Target, the acyl-CoA thioesterase YigI from Pseudomonadota: MFDPIKRARDSYARQNFLRFLGTELESLEPGRCTITLAIRPELTQQHGFAHAGVITTLADTAAGYAAYSTMPENASVLTVEFKVNLIKPAMGQALRAEANTIKAGRTLSVVEANVFAIDGGNEALAARMQATMMCLAGKADDPSISQRQETERKN

Starting binder, a nanobody: QVQLVESGGGLVQAGGSLRLSCAASGYSISGYGLGWFRQAPGKEREGVAAMIGISGYPLYADSVKGRFTISRDKGKNTVYLQMDSLKPEDTATYYCAARRFSRSLGGFDQWGQGTQVTVSS

Folding the sequences together gives this model.
Amino acid sequence: MFDPIKRARDSYARQNFLRFLGTELESLEPGRCTITLAIRPELTQQHGFAHAGVITTLADTAAGYAAYSTMPENASVLTVEFKVNLIKPAMGQALRAEANTIKAGRTLSVVEANVFAIDGGNEALAARMQATMMCLAGKADDPSISQRQETERKN
Amino acid sequence: QVQLVESGGGLVQAGGSLRLSCAASGYSISGYGLGWFRQAPGKEREGVAAMIGISGYPLYADSVKGRFTISRDKGKNTVYLQMDSLKPEDTATYYCAARRFSRSLGGFDQWGQGTQVTVSS
């Protein structure tokens, strides 16, 4: 049976960049995704705040998997565009990105995400993103499935 | 529905130790983010320690780093706060708190009744 949540978790597990960053997938539900990250020195900019690129990556990833969890079988997800506002310096020990799908269209999904900086349990909003995600129908996320689909279609 | 019950508070001399326990019922703590907060008279409640993510990575306020340790025991469905090298400034009511991973609303929304910790000079 097709399980879009399991598919999205499997896709998350294949992402080398997320493994490099050290993210954790805290929760994934239809249309919603929460990702956390412990802030290491390698992820900070010259003044000790989490780098804007790291914050943006978390928001984009959470938004992508929030949308992907609503997409049909044999689909993959692609970020089309986003706007992110960096509201406060991300000083703290960890980040949490929370994404919620505003509209899950057939081809395009509109998703919002917030990123919080966390210090000892206290939280502050560090960034807010709105993103557009595209559903690529007929393109499986797992490369081994995509290769098999391509082979079957040609033969 | 979560019920959280703190215990282990009391009166202690400066430099001493206490271990707070928070027993959870009505759910498995593995589905929740857990934290300890405190509130001294006339002050706002502040975060002391928390666990983030599924792994339970520990976070601490600067004022308690190196002295306090948060932990959990899934088998006993309990979260702990080990407080060492206590100072009079640590005097407060301590609260256990939980945040459900599923349907997260961005903050802790389940709270215990609190346990008093008093550190005398």

The site lies mostly on target strands, where Glu26, Glu29, Arg32, Arg96 and Glu98 sit near hydrophobic Ala94 and Ile118. The binder meets it with CDR2, CDR3 and some framework. Numbering is sequential along each chain, not an antibody scheme. All structures here are modeled, so every binding effect is a prediction, not a measurement.

## Step 1

Binder Tyr57 (CDR2) rests on target Ala38; Leu105 (CDR3) grazes target Glu98. Does leucine in place of Tyr57, with glycine in place of Leu105, compromise recognition?

Prediction: No, recognition improves, and this becomes the working design. Both contacts persist, while binder Ser104 loses its hydrogen bond to target Glu98. The contacts do not explain the gain.

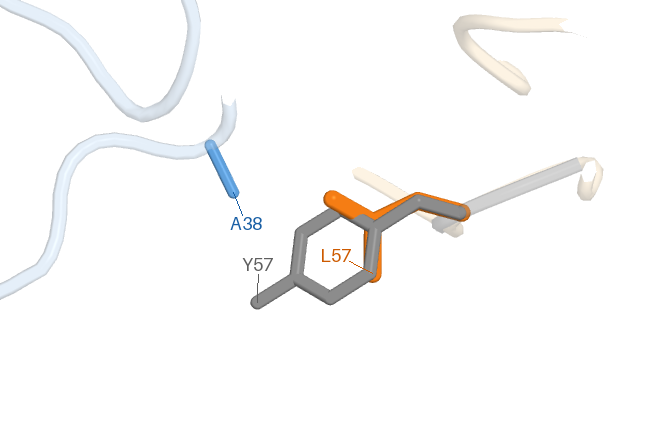
Leucine in place of Tyr57 beside target Ala38, with the old side chain gray, the new orange and target residues blue. Only one of the repeated predictions is pictured each time, with dashes for its possible hydrogen bonds; the discussion ignores those that don't recur across predictions.

## Step 2

Binder Arg99 (CDR3) forms a salt bridge with target Glu26 and lies against target Arg96. Would proline in place of Arg99, isoleucine in place of Leu57 and arginine in place of Gly105 tighten or loosen the grip?

Prediction: Loosen it greatly. No reliable pose emerges. Proline cannot form the bridge and may distort the loop.

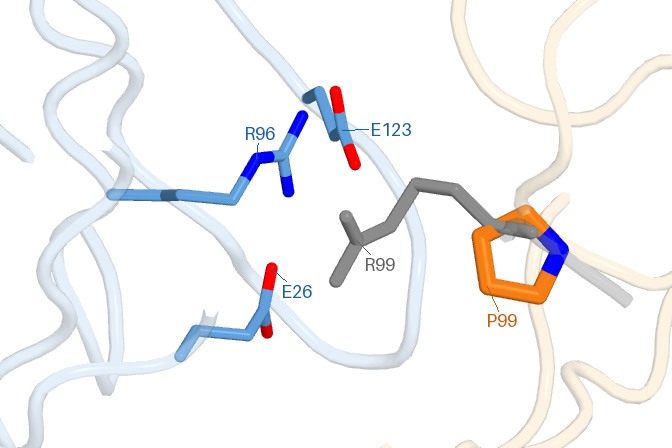
Pro99 overlaid on the earlier pose, near target Glu26 and Arg96.

## Step 3

Binder Phe101 (CDR3) leans on target Glu26, its backbone bonding to target Ser27. What does aspartate in place of each of Arg99, Phe101 and Gly105 do to binding?

Prediction: It weakens binding sharply, leaving the pose uncertain. The added acids plausibly repel the target's glutamates.

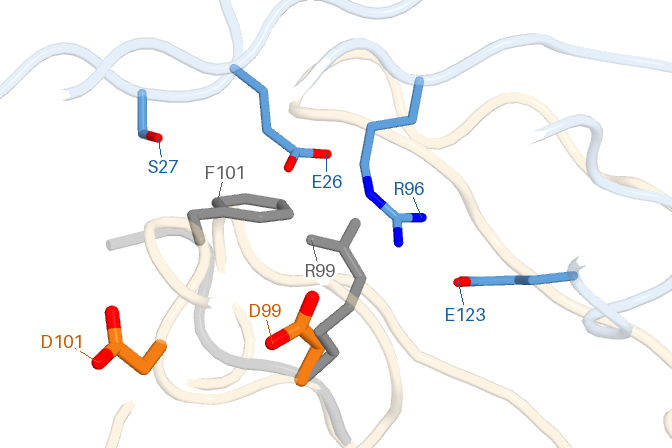
Asp99 and Asp101 overlaid on the earlier pose, near target Glu26, Ser27 and Arg96.

## Step 4

Binder Ser55 (CDR2) hydrogen-bonds to target Glu24; Arg103 (CDR3) pairs with target Glu29. Does arginine in place of Ser55, with tyrosine in place of Arg103, weaken or strengthen the association?

Prediction: Neither, and the working design stays. Arg55 keeps a backbone bond to target Glu24 and lies against it. Tyr103 gives up the salt bridge, which seems dispensable or compensated.

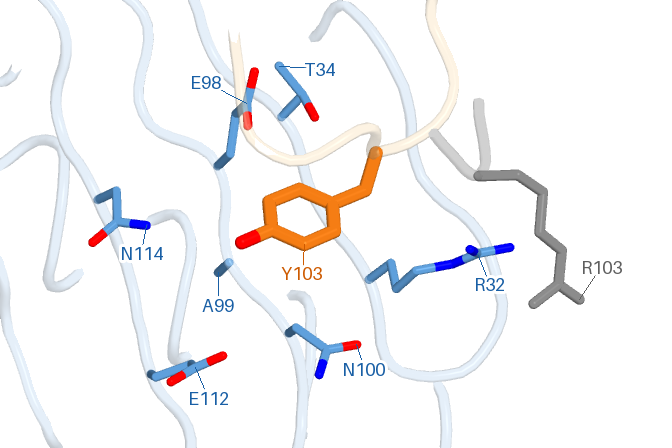
Tyrosine in place of Arg103 near target Arg32 and Glu98, with the old binder overlaid on the new pose.

## Step 5

Binder Ala50 (CDR2) skims target Gly120 and Gly121; Gly106's backbone bonds to target Arg96 and Glu98. Would you expect proline in place of both, with asparagine in place of Gly105, to loosen the hold?

Prediction: Yes, severely, with no dependable pose. Proline restricts the backbone and lacks an amide hydrogen, which may disrupt those bonds.

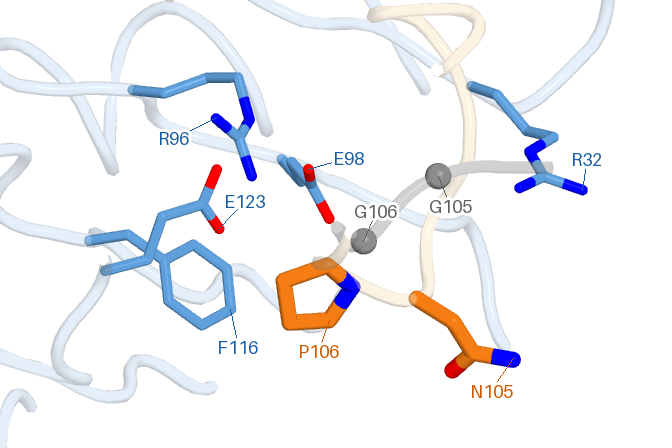
Pro106 and Asn105 overlaid on the earlier pose, near target Arg96 and Glu98.

## Step 6

Binder Ile52 (CDR2) nestles against target Thr36, Ala94 and Ile118. Consider leucine in place of Ile52, glutamine in place of Arg99 and tyrosine in place of Phe101. Do they raise, lower or preserve binding?

Prediction: They lower it greatly, and the placement is unresolved. Two replacements are conservative, so Arg99's lost charge is a suspect.

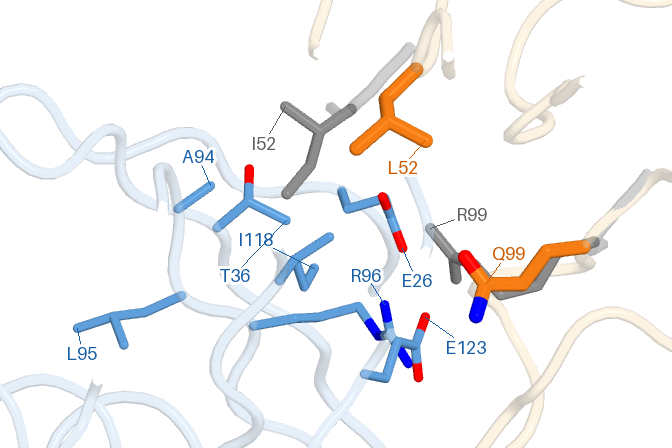
Leu52 and Gln99 overlaid on the earlier pose, near target Glu26, Thr36 and Ile118.

## Step 7

Binder Ser55 and Arg99 still engage target Glu24 and Glu26, respectively. Does leucine in place of Ser55, with glutamine in place of Arg99, compromise recognition?

Prediction: Yes, badly; no trustworthy pose appears. Position 55 accepted arginine earlier, so suspicion again falls on Gln99, though it is not isolated.

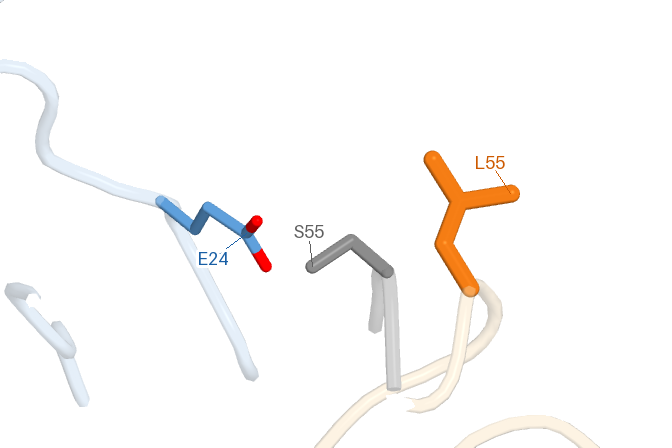
Leu55 overlaid on the earlier pose, beside target Glu24.

## Step 8

Binder Ile54 (CDR2) touches target Glu26 and backbone-bonds to Glu24, Arg103 pairs with target Glu29, and Ser104 brushes target Arg32. Would lysine in place of Ile54, tyrosine in place of Arg103 and glutamine in place of Ser104 tighten or loosen the grip?

Prediction: Tighten it, and all three carry forward. Gln104 lies against target Arg32 and Glu98 and bonds to target Ala99's backbone. Lys54 keeps its backbone bond but nears like-charged target Arg9, while Tyr103 makes only slight contact. Glutamine's longer reach may help, though the credit cannot be divided.

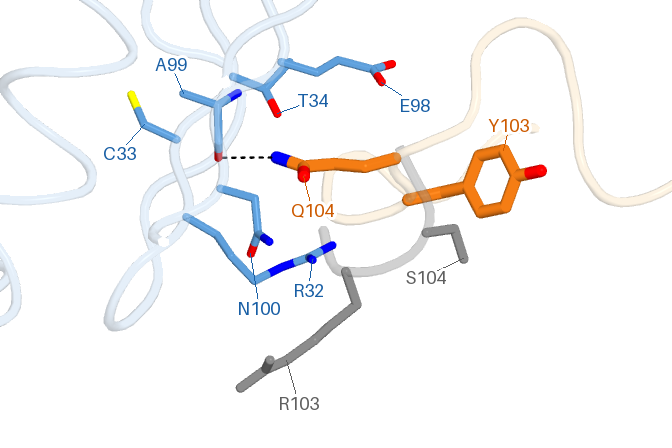
Gln104 and Tyr103 near target Arg32, Glu98 and Ala99, with the old binder overlaid on the new pose.

## Step 9

Binder Gly105 now backbone-bonds to target Glu98; Gly106 skims target Arg96, Glu98, Phe116 and Glu123. What does lysine in place of both glycines do to binding?

Prediction: It weakens binding greatly. Neither lysine holds a contact, despite the acids nearby. Backbone fit probably matters more here than complementary charge.

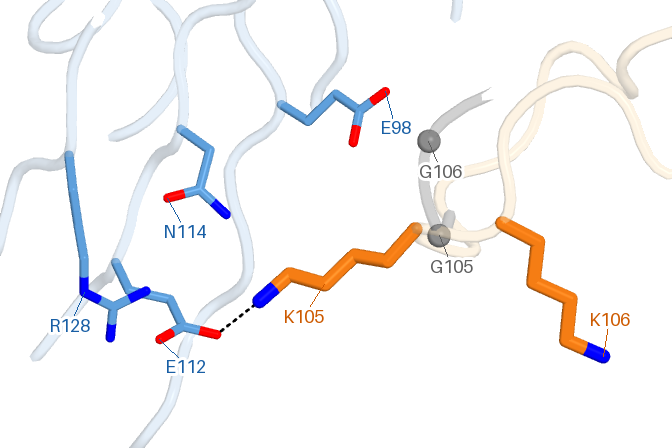
Lys105 and Lys106 with target Glu98, Glu112 and Arg128, the old binder overlaid on the new pose.

## Step 10

Binder Gly33 (CDR1) and Asp109 (CDR3) have no lasting target contacts. Does aspartate in place of Gly33, with asparagine in place of Asp109, weaken or strengthen the association?

Prediction: It strengthens it, and both join the working design. Asp33 forms a salt bridge with target Arg96, while Asn109 stays uninvolved. The bridge is the likely reason, perhaps offsetting repulsion between target Arg96 and binder Arg99.

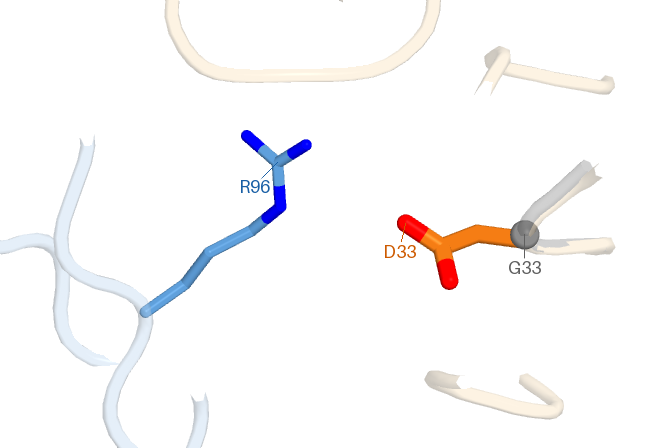
Aspartate in place of Gly33 beside target Arg96.

## Step 11

Binder Asp33 and the backbone of Tyr103 both engage target Arg96. Would you expect valine in place of Asp33, with lysine in place of Tyr103, to loosen the hold?

Prediction: Yes, greatly. Both contacts vanish, as does binder Phe101's backbone bond to the same arginine, suggesting that target Arg96 is an anchor.

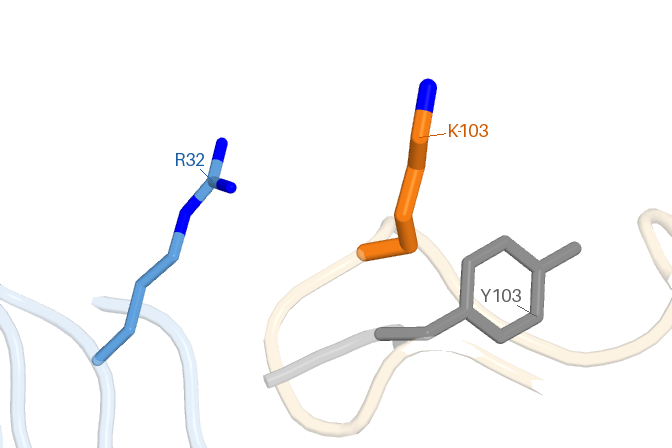
Lysine in place of Tyr103 near target Arg32.

## Step 12

In CDR3, Arg100 grazes target Arg96, Tyr103 bonds to it, and Gly107 backbone-bonds to target Glu123. Consider glutamine in place of Arg100, valine in place of Tyr103 and arginine in place of Gly107. Do they raise, lower or preserve binding?

Prediction: They lower it sharply. Gln100 and Val103 keep their contacts, but Arg107 loses its bond and binder Phe108 leaves target Gly121. A bulky residue at 107 may displace the loop.

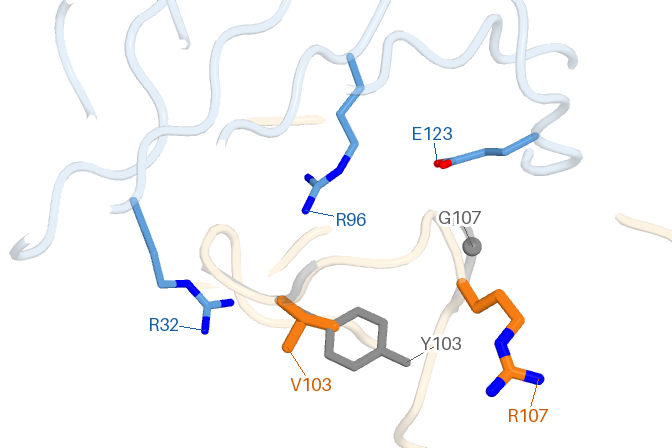
Val103 and Arg107 with target Arg32, Arg96 and Glu123.

## Step 13

The backbones of binder Tyr103, Gly106 and Gly107 bond to target Arg96, Glu98 and Glu123, respectively. Do arginine in place of Tyr103, leucine in place of Gly106 and alanine in place of Gly107 compromise recognition?

Prediction: Yes, severely. Leu106 settles against target Phe116 and Glu123, but all three bonds go, along with binder Asp33's bridge. The new packing apparently cannot repay those losses.

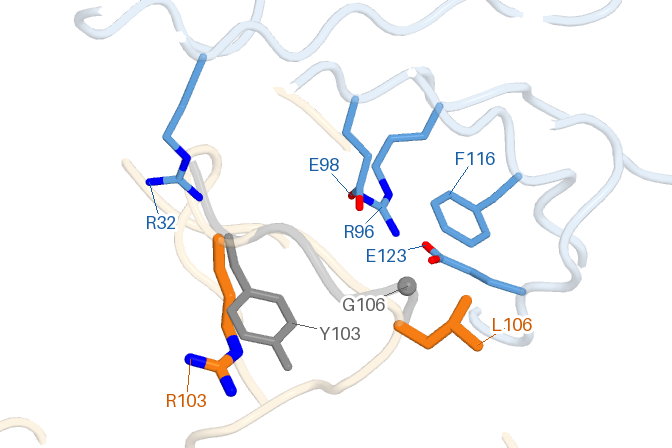
Leu106 and Arg103 with target Arg32, Glu98, Phe116 and Glu123.

## Step 14

Binder Ser55 now lacks a steady contact, Arg99 pairs with target Glu123, and Ser102 backbone-bonds to target Arg32. Would proline in place of Ser55, lysine in place of Arg99 and arginine in place of Ser102 tighten or loosen the grip?

Prediction: Loosen it greatly. Pro55 meets target Glu24, Lys99 switches to target Glu98, and Arg102 pairs with target Glu29. However, binder Asp33 and Phe101 lose their bonds to target Arg96, which probably outweighs the new contacts.

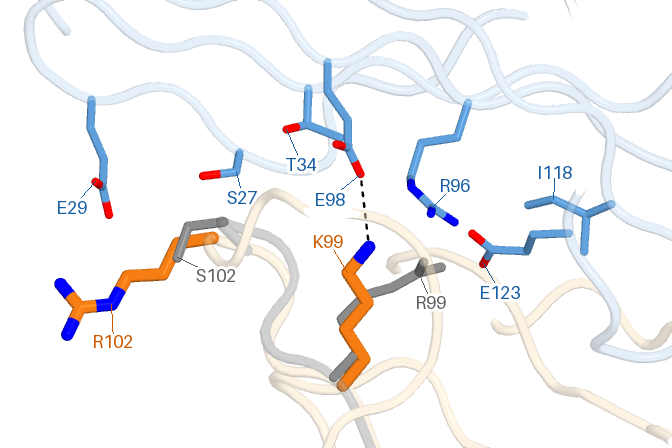
Arg102 and Lys99 with target Glu29, Arg96 and Glu98.

## Step 15

Binder Phe101 rests on target Glu26 and backbone-bonds to target Thr34 and Arg96; Gly105 bonds to target Glu98. What does proline in place of Phe101, with lysine in place of Gly105, do to binding?

Prediction: It weakens binding sharply. Both new residues merely brush the target, and binder Asp33 and Tyr103 release target Arg96. The loop has probably shifted.

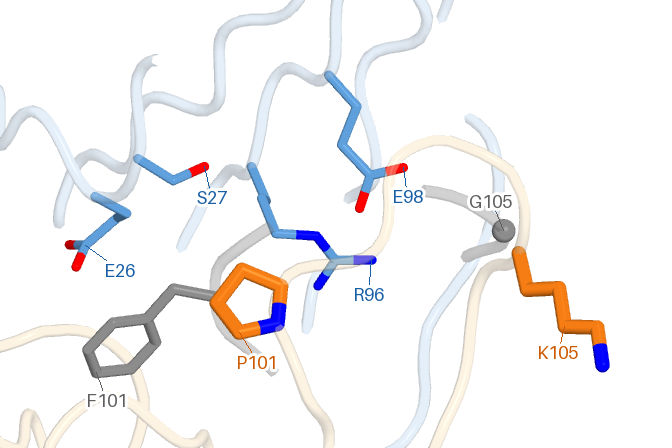
Pro101 and Lys105 with target Glu26, Ser27 and Glu98.

## Step 16

Binder Tyr103 and Gly105 hold target Arg96 and Glu98 through backbone bonds. Does arginine in place of Tyr103, with glutamate in place of Gly105, weaken or strengthen the association?

Prediction: It weakens it greatly. Both bonds disappear, as does binder Gly106's to target Glu98. Earlier working designs carried Arg103, so an acid facing target Glu98 is the likelier cause.

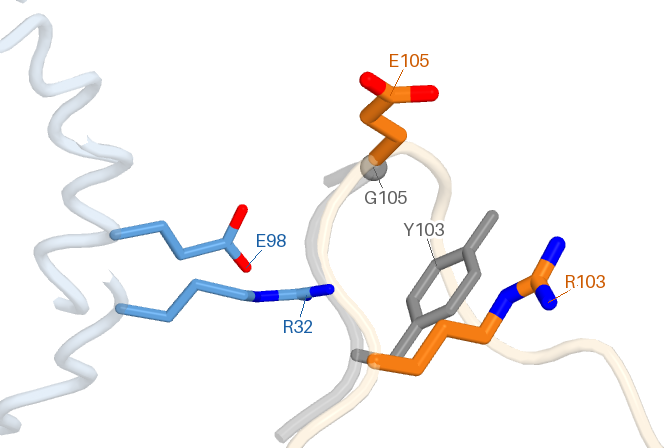
Arg103 and Glu105 with target Arg32 and Glu98.

## What the target favors

The best design, from step 10, combines the replacements of steps 1, 8 and 10 and is predicted to bind far better than the start: QVQLVESGGGLVQAGGSLRLSCAASGYSISGYDLGWFRQAPGKEREGVAAMIGKSGLPLYADSVKGRFTISRDKGKNTVYLQMDSLKPEDTATYYCAARRFSYQGGGFNQWGQGTQVTVSS

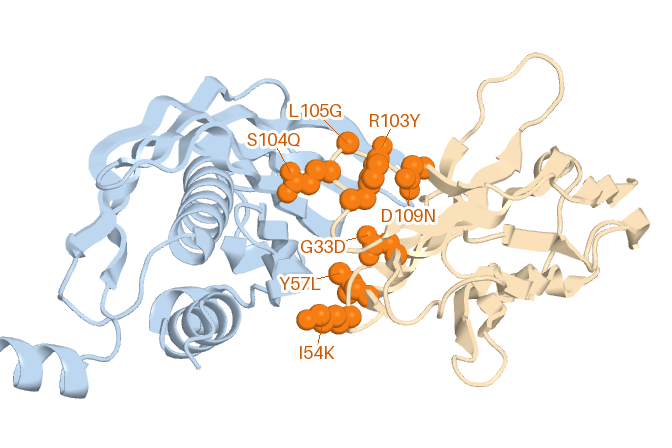
The final complex, target pale blue and binder pale orange, with side chains that differ from the start as orange spheres.

The predictions favor an acid at binder position 33 facing target Arg96, arginine at 99 and glutamine at 104. They also favor a CDR3 whose backbone bonds along the target from positions 101 to 107, with aromatics at 101 and 103 and glycines at 105 to 107. Hydrophobic binder residues 52, 57 and 59 cover target Ile118, Ala38 and Ala94, and Lys54 engages target Leu25 and Glu26. Binder framework residues 37 and 47 to 49, with Phe108, hold the target loop around Gly121.

The predictions argue against prolines in CDR3, charged or bulky replacements for its glycines, replacing Arg99, and trading bonds to target Arg96 for salt bridges elsewhere. Because replacements always come in groups, each single-position preference remains an inference.